# Nanobody mutations at the surface of a Bacillales FeoA domain

The surface covered by the nanobody lay on a FeoA domain-containing protein from Bacillales. It comprised a largely hydrophobic helix face and the neighbouring strands and loops, with basic side chains among the nonpolar ones. All structures and binding effects described here were computed, and none was measured.

Target sequence: MVLADVKAGISARIVDITQVSALVRRRLIDLDIMEGTVVRIKKILPFGGPYTLEAGGQIIGIRRNEAKQIKVVCE

Starting binder sequence: EVQLVESGGGLVQPGRSLTLSCAASGSLTDDEILGWYRQAPGKQRELVAAIYGSGTDYADSVKGRFTISRDNAKNSIYLQMNSLRPEDTALYYCARIFTGPEFGTYWGQGTQVTVSS

Predicted structure:
Amino acid sequence: MVLADVKAGISARIVDITQVSALVRRRLIDLDIMEGTVVRIKKILPFGGPYTLEAGGQIIGIRRNEAKQIKVVCE
Amino acid sequence: EVQLVESGGGLVQPGRSLTLSCAASGSLTDDEILGWYRQAPGKQRELVAAIYGSGTDYADSVKGRFTISRDNAKNSIYLQMNSLRPEDTALYYCARIFTGPEFGTYWGQGTQVTVSS
Repeated sequence: MVLADVKAGISARIVDITQVSALVRRRLIDLDIMEGTVVRIKKILPFGGPYTLEAGGQIIGIRRNEAKQIKVVCE
Repeated sequence: EVQLVESGGGLVQPGRSLTLSCAASGSLTDDEILGWYRQAPGKQRELVAAIYGSGTDYADSVKGRFTISRDNAKNSIYLQMNSLRPEDTALYYCARIFTGPEFGTYWGQGTQVTVSS
């Protein structure tokens, strides 16, 4: 499944970030977000807005288009 | 390099209003989530209000009472807080949550709001 399929309040483990752009992938890795990282969806902003998610005690925002390109498994 | 400075907090009586301001060191963008979070003693930091593009979202406890806005010309984010309650007492933080290539979240130092008789 992809990150964009995960409901707010649900945790998922990242399994593949190779489909996002190289810049996005590099930035995620810089934030210690990579394959194996567990994230939790905090909010899904309305009207096509981005997701906020929690990883390692920090909150980040990710666009829906990137969330559709990140493969996850739910825990 | 990204700096956020909150202001407008204070001690007010229940039922009164406050406007919080957040001055950003750089230009605001349309590709970021601008938000106000709050943290009461002994509690986790919680989202109060967020704006992204034309969309807004609010915590259920503040809907109808609080309004978030932005002024790109002044590089500023505002929180209008009406009908304040003692439960609104907290340290309020402004946040910029970047999406896309410059992912990251930046926080201000916080401004204290105390609602007490």

Residues were numbered sequentially along each chain, without an antibody numbering scheme. In the starting model, the binder's CDR3 placed P101 and F103 against the target helix bearing L23, V24, R27, L28 and L31, while I97, T99 and T105 followed the target segment from I59 to R63. Binder I33 in CDR1 and Y52 in CDR2 met around target P50, and binder D31 and D57 formed salt bridges with target R63 and K43, respectively. From the binder's framework, L47 touched target K43, and Y37 and W107 touched target I59.

## Round 1: F103E

F103E was evaluated, and this binder was predicted to bind more weakly than the running best, then the starting design. Binder F103 had rested among target V24, R27, L28, L31 and I62, with a backbone hydrogen bond to R27. The variant could not be placed reliably, but burying a carboxylate among mostly nonpolar side chains was probably costly.

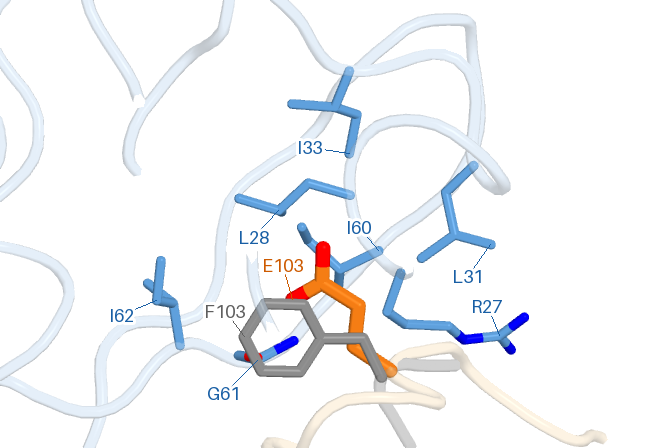
F103E laid onto the earlier design's pose near target R27, L28, L31 and I62, with the old side chain gray, the new one orange and target residues blue. Each close-up shows one of several predicted models, with close polar atoms joined by dashes; the text counts only contacts that most of the models share.

## Round 2: G100Y+F103S

In comparison to the running best, the binder carrying G100Y+F103S showed a large loss of predicted affinity. In CDR3, G100 had only grazed target R63, whereas F103 had covered the helix face. Serine may have left that face exposed, and tyrosine may have crowded the loop. No dependable pose emerged, and the two effects could not be separated.

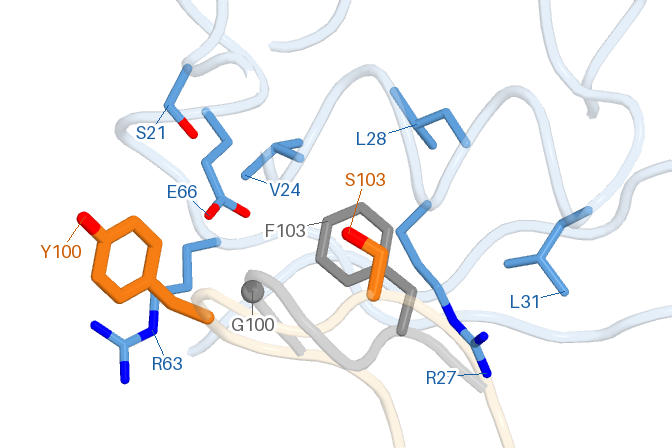
G100Y+F103S with target V24, R27, L28, L31 and R63.

## Round 3: Y52M

Y52M, when placed in the running best, left predicted binding about where it was and was not carried forward. The CDR2 tyrosine had lain against target G49 and P50, and methionine kept only the P50 contact. Elsewhere, binder P101 gained a backbone hydrogen bond to target R27, and binder D31 lost its salt bridge to target R63. A flexible nonpolar chain apparently substituted for much of the ring.

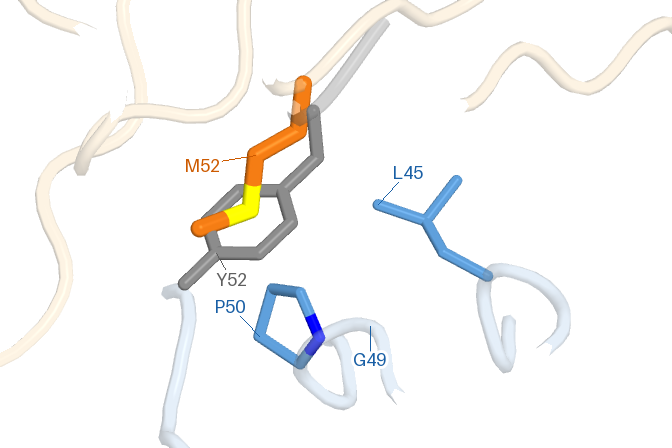
Y52M with target L45, G49 and P50.

## Round 4: Y52D+G100F

Incorporating Y52D+G100F was predicted to reduce affinity sharply. The mutations replaced the ring beside target G49 and P50 with a short acid and added bulk at a glycine near target R63. The binding geometry was uncertain, and either change could have been responsible. As in round 2, an aromatic residue at binder position 100 accompanied a large loss without being tested alone.

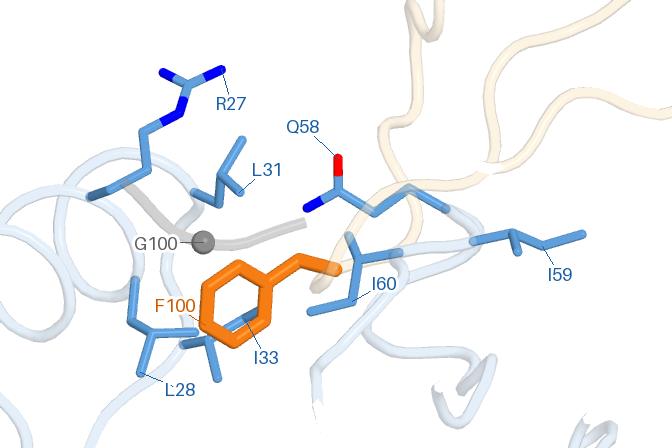
G100F laid onto the earlier design's pose, with target R27, L28, L31, I59 and I60.

## Round 5: I97V

On evaluation, the I97V binder was predicted to bind more weakly than the running best. I97, near the base of CDR3, had leaned against target I60 in a strand. Valine is one carbon smaller and may have filled that space less well, although the model was too uncertain to show its contacts.

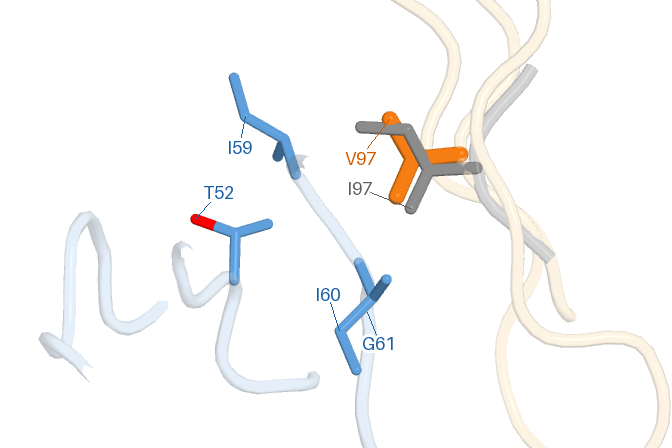
I97V with target T52, I59, I60 and G61.

## Round 6: Y52L

Compared with the running best, the binder carrying Y52L showed a loss of predicted affinity. Without a reliable pose, the fate of the contacts with target G49 and P50 was unknown. Because methionine had been tolerated, shape seemed to matter more than aromaticity: branched leucine may have fitted this surface less readily than a flat ring or a flexible chain.

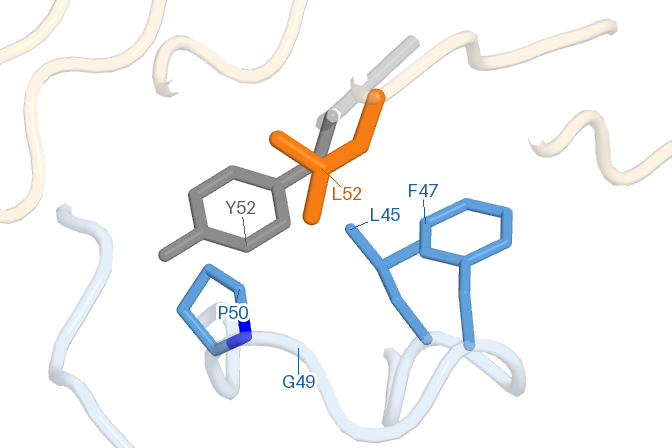
Y52L with target L45, F47, G49 and P50.

## Round 7: E102R

E102R, when placed in the running best, shifted predicted binding favorably and was carried forward. Both glutamate and arginine at this CDR3 position only brushed target R27, and the salt bridge from binder D31 to target R63 was lost. The contacts did not explain the gain, which came despite placing a positive charge near a target arginine.

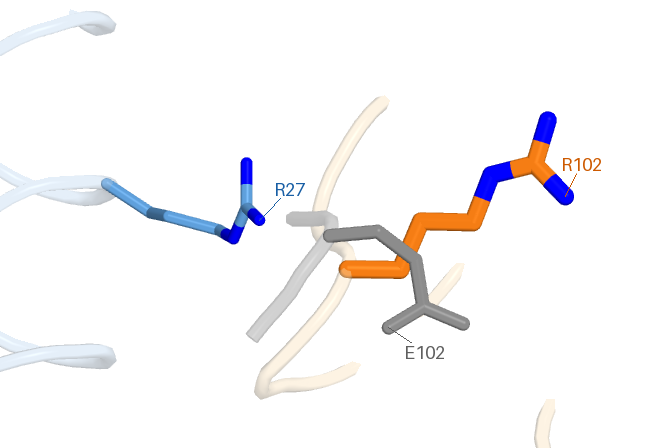
E102R with target R27.

## Round 8: I33T

Incorporating I33T greatly reduced computed affinity relative to the running best, which now contained R102. Binder I33 in CDR1 had nestled against target L45 and P50. The variant had no well-defined placement, but the smaller, more polar threonine probably covered these nonpolar residues poorly.

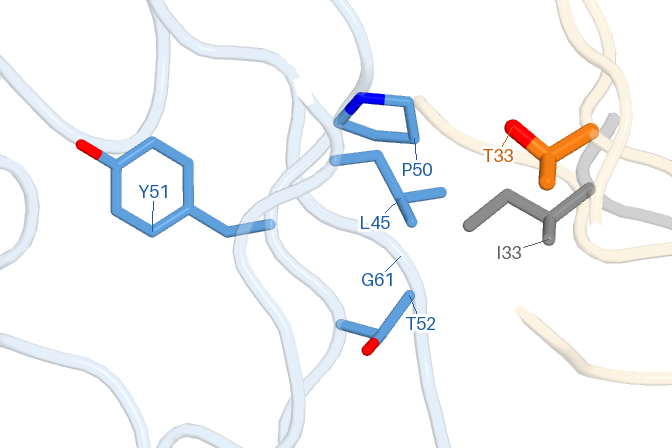
I33T with target L45, P50, Y51 and T52.

## Round 9: I33Y

I33Y was evaluated, and this binder was predicted to bind far more weakly than the running best. Its pose was also unresolved, though tyrosine may have been too large for the space beside target L45 and P50. Together with I33T, the result suggested a closely fitted site suited to a medium-sized aliphatic side chain.

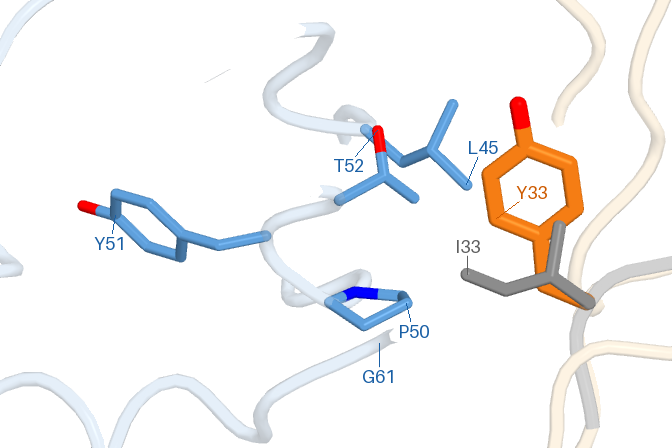
I33Y with target L45, P50, Y51 and T52.

## Round 10: D57I+Y58Q

In comparison to the running best, the binder carrying D57I+Y58Q showed a gain in predicted affinity, and both CDR2 mutations were kept. Binder D57 had touched target K43 and P46 and formed a salt bridge with K43. Isoleucine gave up the bridge but contacted target K43, L45 and P46, and binder Y52 also reached L45. Binder Y58 had skimmed target K43, whereas Q58 made no persistent contact.

Broader nonpolar burial around target L45 plausibly outweighed the lost charge pair, since salt bridges near solvent often contribute little. Neither mutation was tested alone, however.

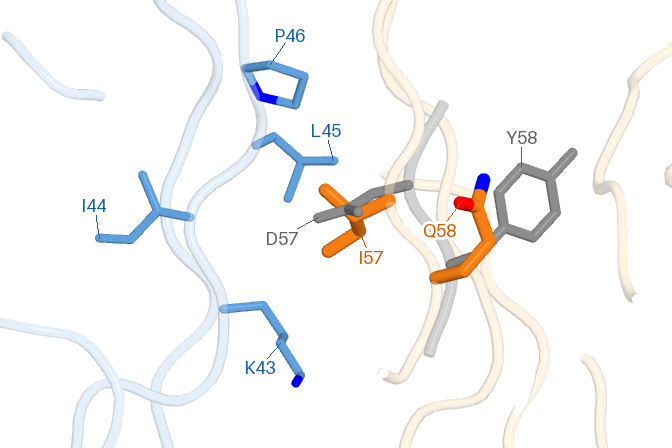
D57I+Y58Q with target K43, I44, L45 and P46.

## Round 11: P101Y

P101Y, when placed in the running best, shifted predicted binding unfavorably. Tyrosine preserved the contact with target L23 and added a backbone hydrogen bond to target R27. However, binder R102 lost the backbone hydrogen bond it had by then made to R27, and binder T99 no longer rested against target R63. The bulky ring may have displaced its CDR3 neighbours.

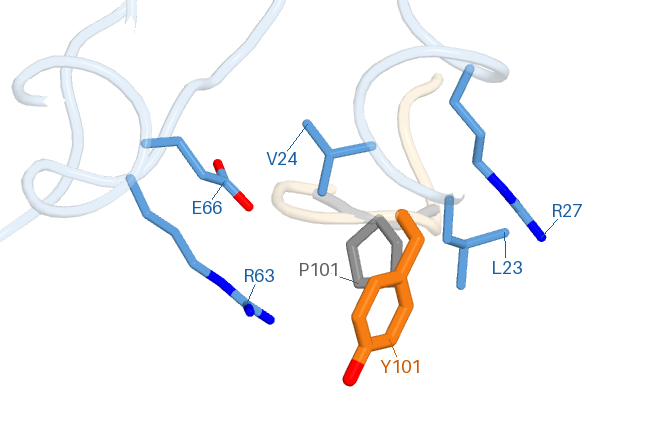
P101Y with target L23, V24, R27 and R63.

## Round 12: R102S

Incorporating R102S was predicted to reduce affinity. The backbone hydrogen bond from binder R102 to target R27 gave way to a marginal contact. Serine has the same backbone groups, so the side chain probably acted indirectly, through loop conformation or overall charge. Either would be consistent with the earlier preference for arginine over glutamate.

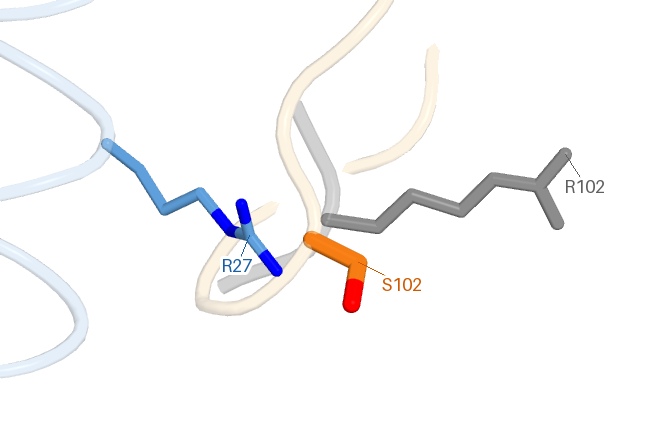
R102S with target R27.

## Round 13: I97V

I97V was evaluated again, now alongside I57, Q58 and R102, and this binder was predicted to bind more weakly than the running best. Valine still touched target I60, so no lost partner accounted for the result. The agreement with round 5 suggested that the extra carbon of isoleucine gave a closer fit against the strand.

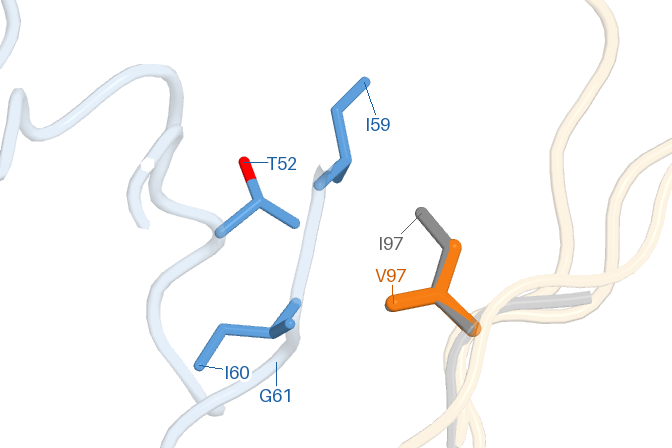
I97V with target T52, I59, I60 and G61.

## Round 14: T56I+T99E

Relative to the running best, the binder carrying T56I+T99E showed a large loss of predicted affinity. Position 56 in CDR2 stayed at the fringe of target P46. In CDR3, T99 had fitted against target P50, G61 and R63. Glutamate kept the latter two and formed a salt bridge with R63 but lost P50, while binder F103 lost its backbone hydrogen bond to target R27.

These changes pointed toward a disturbance of CDR3 by T99E, although T56I could not be excluded. A new charge pair was not enough to make the variant favorable.

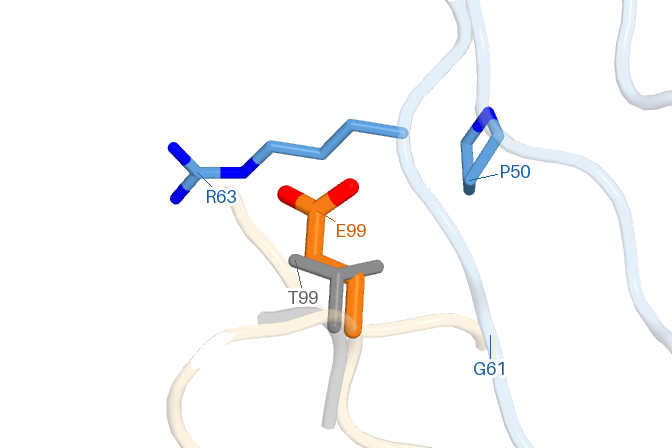
T99E with target P50, G61 and R63.

## Round 15: F103M

F103M, when placed in the running best, shifted predicted binding favorably and was retained. Methionine kept the backbone hydrogen bond to target R27 and the contacts with target L28, L31 and I62, while trading packing against V24 and R27 for I60. Binder P101 picked up target V24, and binder R102 lost its backbone hydrogen bond to R27.

The flexible thioether chain may have settled between helix and strand better than the rigid ring. Unlike the glutamate and serine tried earlier, it kept the position hydrophobic.

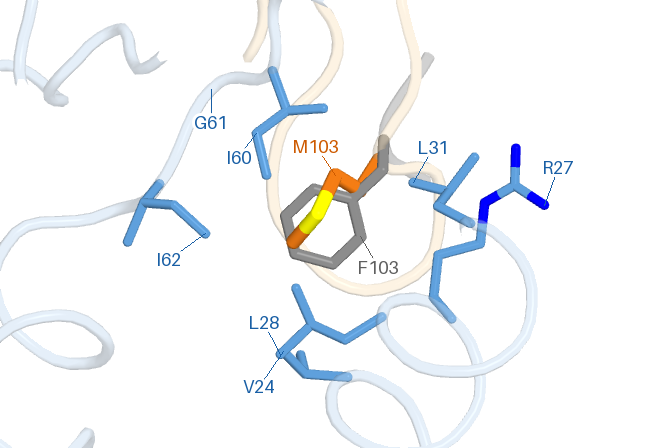
F103M with target V24, R27, L28, L31, I60 and I62.

## Round 16: P101E

Incorporating P101E did not appreciably alter predicted affinity, and the running best kept proline. Binder P101 had contacted target L23 and V24, whereas glutamate touched only L23. The V24 contact therefore appeared dispensable, and the position seemed exposed enough to accept a charge.

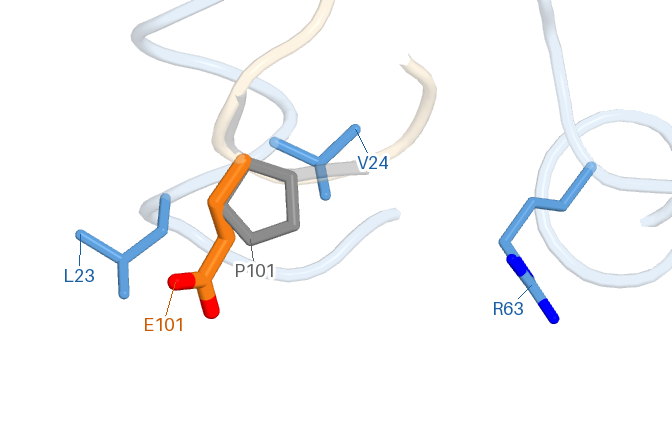
P101E with target L23, V24 and R63.

## Round 17: P101N

The P101N binder was predicted to bind about as strongly as the running best and was not adopted. Asparagine likewise kept target L23 and lost V24, while binder M103 gained packing against target R27. Position 101 thus accepted polar side chains smaller than tyrosine, although tyrosine had been tested before F103M was introduced.

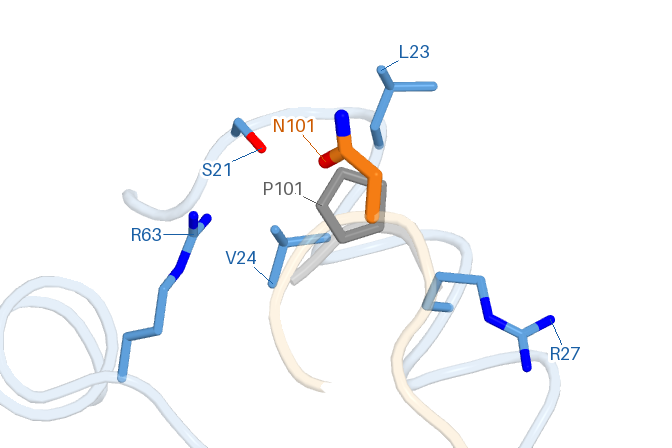
P101N with target L23, V24, R27 and R63.

## Round 18: I57D+R102D

In comparison to the running best, the binder carrying I57D+R102D showed a loss of predicted affinity. Aspartate at binder position 57 restored the salt bridge with target K43 but gave up target L45 and P46. Binder position 102 remained in only glancing contact with target R27. The result agreed with rounds 7 and 10, but the loss could not be divided between the mutations.

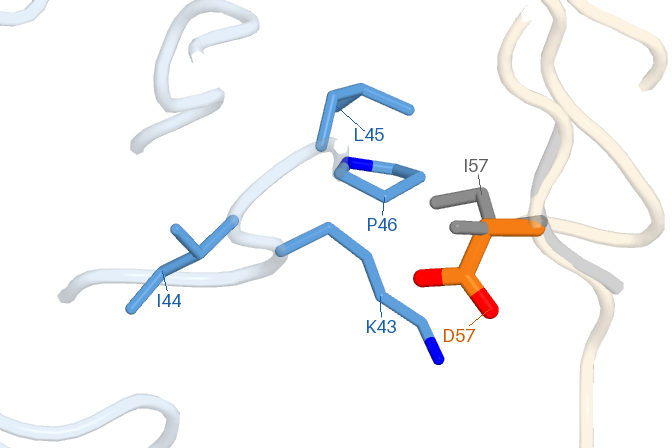
I57D with target K43, I44, L45 and P46.

## Overall best design and target preferences

The overall best design arose in round 15 and carried D57I+Y58Q+E102R+F103M. It was predicted to bind far better than the starting design, and its interface was modelled with confidence.

Final binder sequence: EVQLVESGGGLVQPGRSLTLSCAASGSLTDDEILGWYRQAPGKQRELVAAIYGSGTIQADSVKGRFTISRDNAKNSIYLQMNSLRPEDTALYYCARIFTGPRMGTYWGQGTQVTVSS

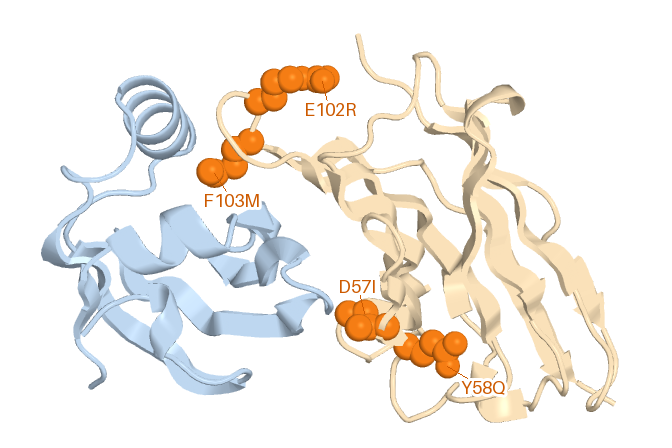
The whole final complex, with the target pale blue, the binder pale orange and the side chains that differ from the start as orange spheres.

The predictions favored closely fitted nonpolar side chains in two regions. Between the target helix and the strand bearing I60 and I62, they preferred methionine over phenylalanine at binder position 103 and isoleucine over valine at 97. Around target L45, P46 and P50, they favored isoleucine at binder position 33, tyrosine or methionine at 52, and isoleucine at 57 in combination with Q58. Binder T99 linked these regions and hydrogen-bonded to target R63. Binder D31, L47, T105 and W107 also made contacts but were never varied. At the edge, arginine was preferred at binder position 102, while 101 accepted proline, glutamate or asparagine.

The predictions disfavored glutamate at binder position 103, threonine or tyrosine at 33, leucine at 52 and tyrosine at 101. Paired mutations also cautioned against aromatic residues at 100, serine at 103 and aspartate at 52. Although the target presented K43, R27 and R63, no variant that added an acid improved predicted binding, and those that traded nonpolar contact for a salt bridge fared worse.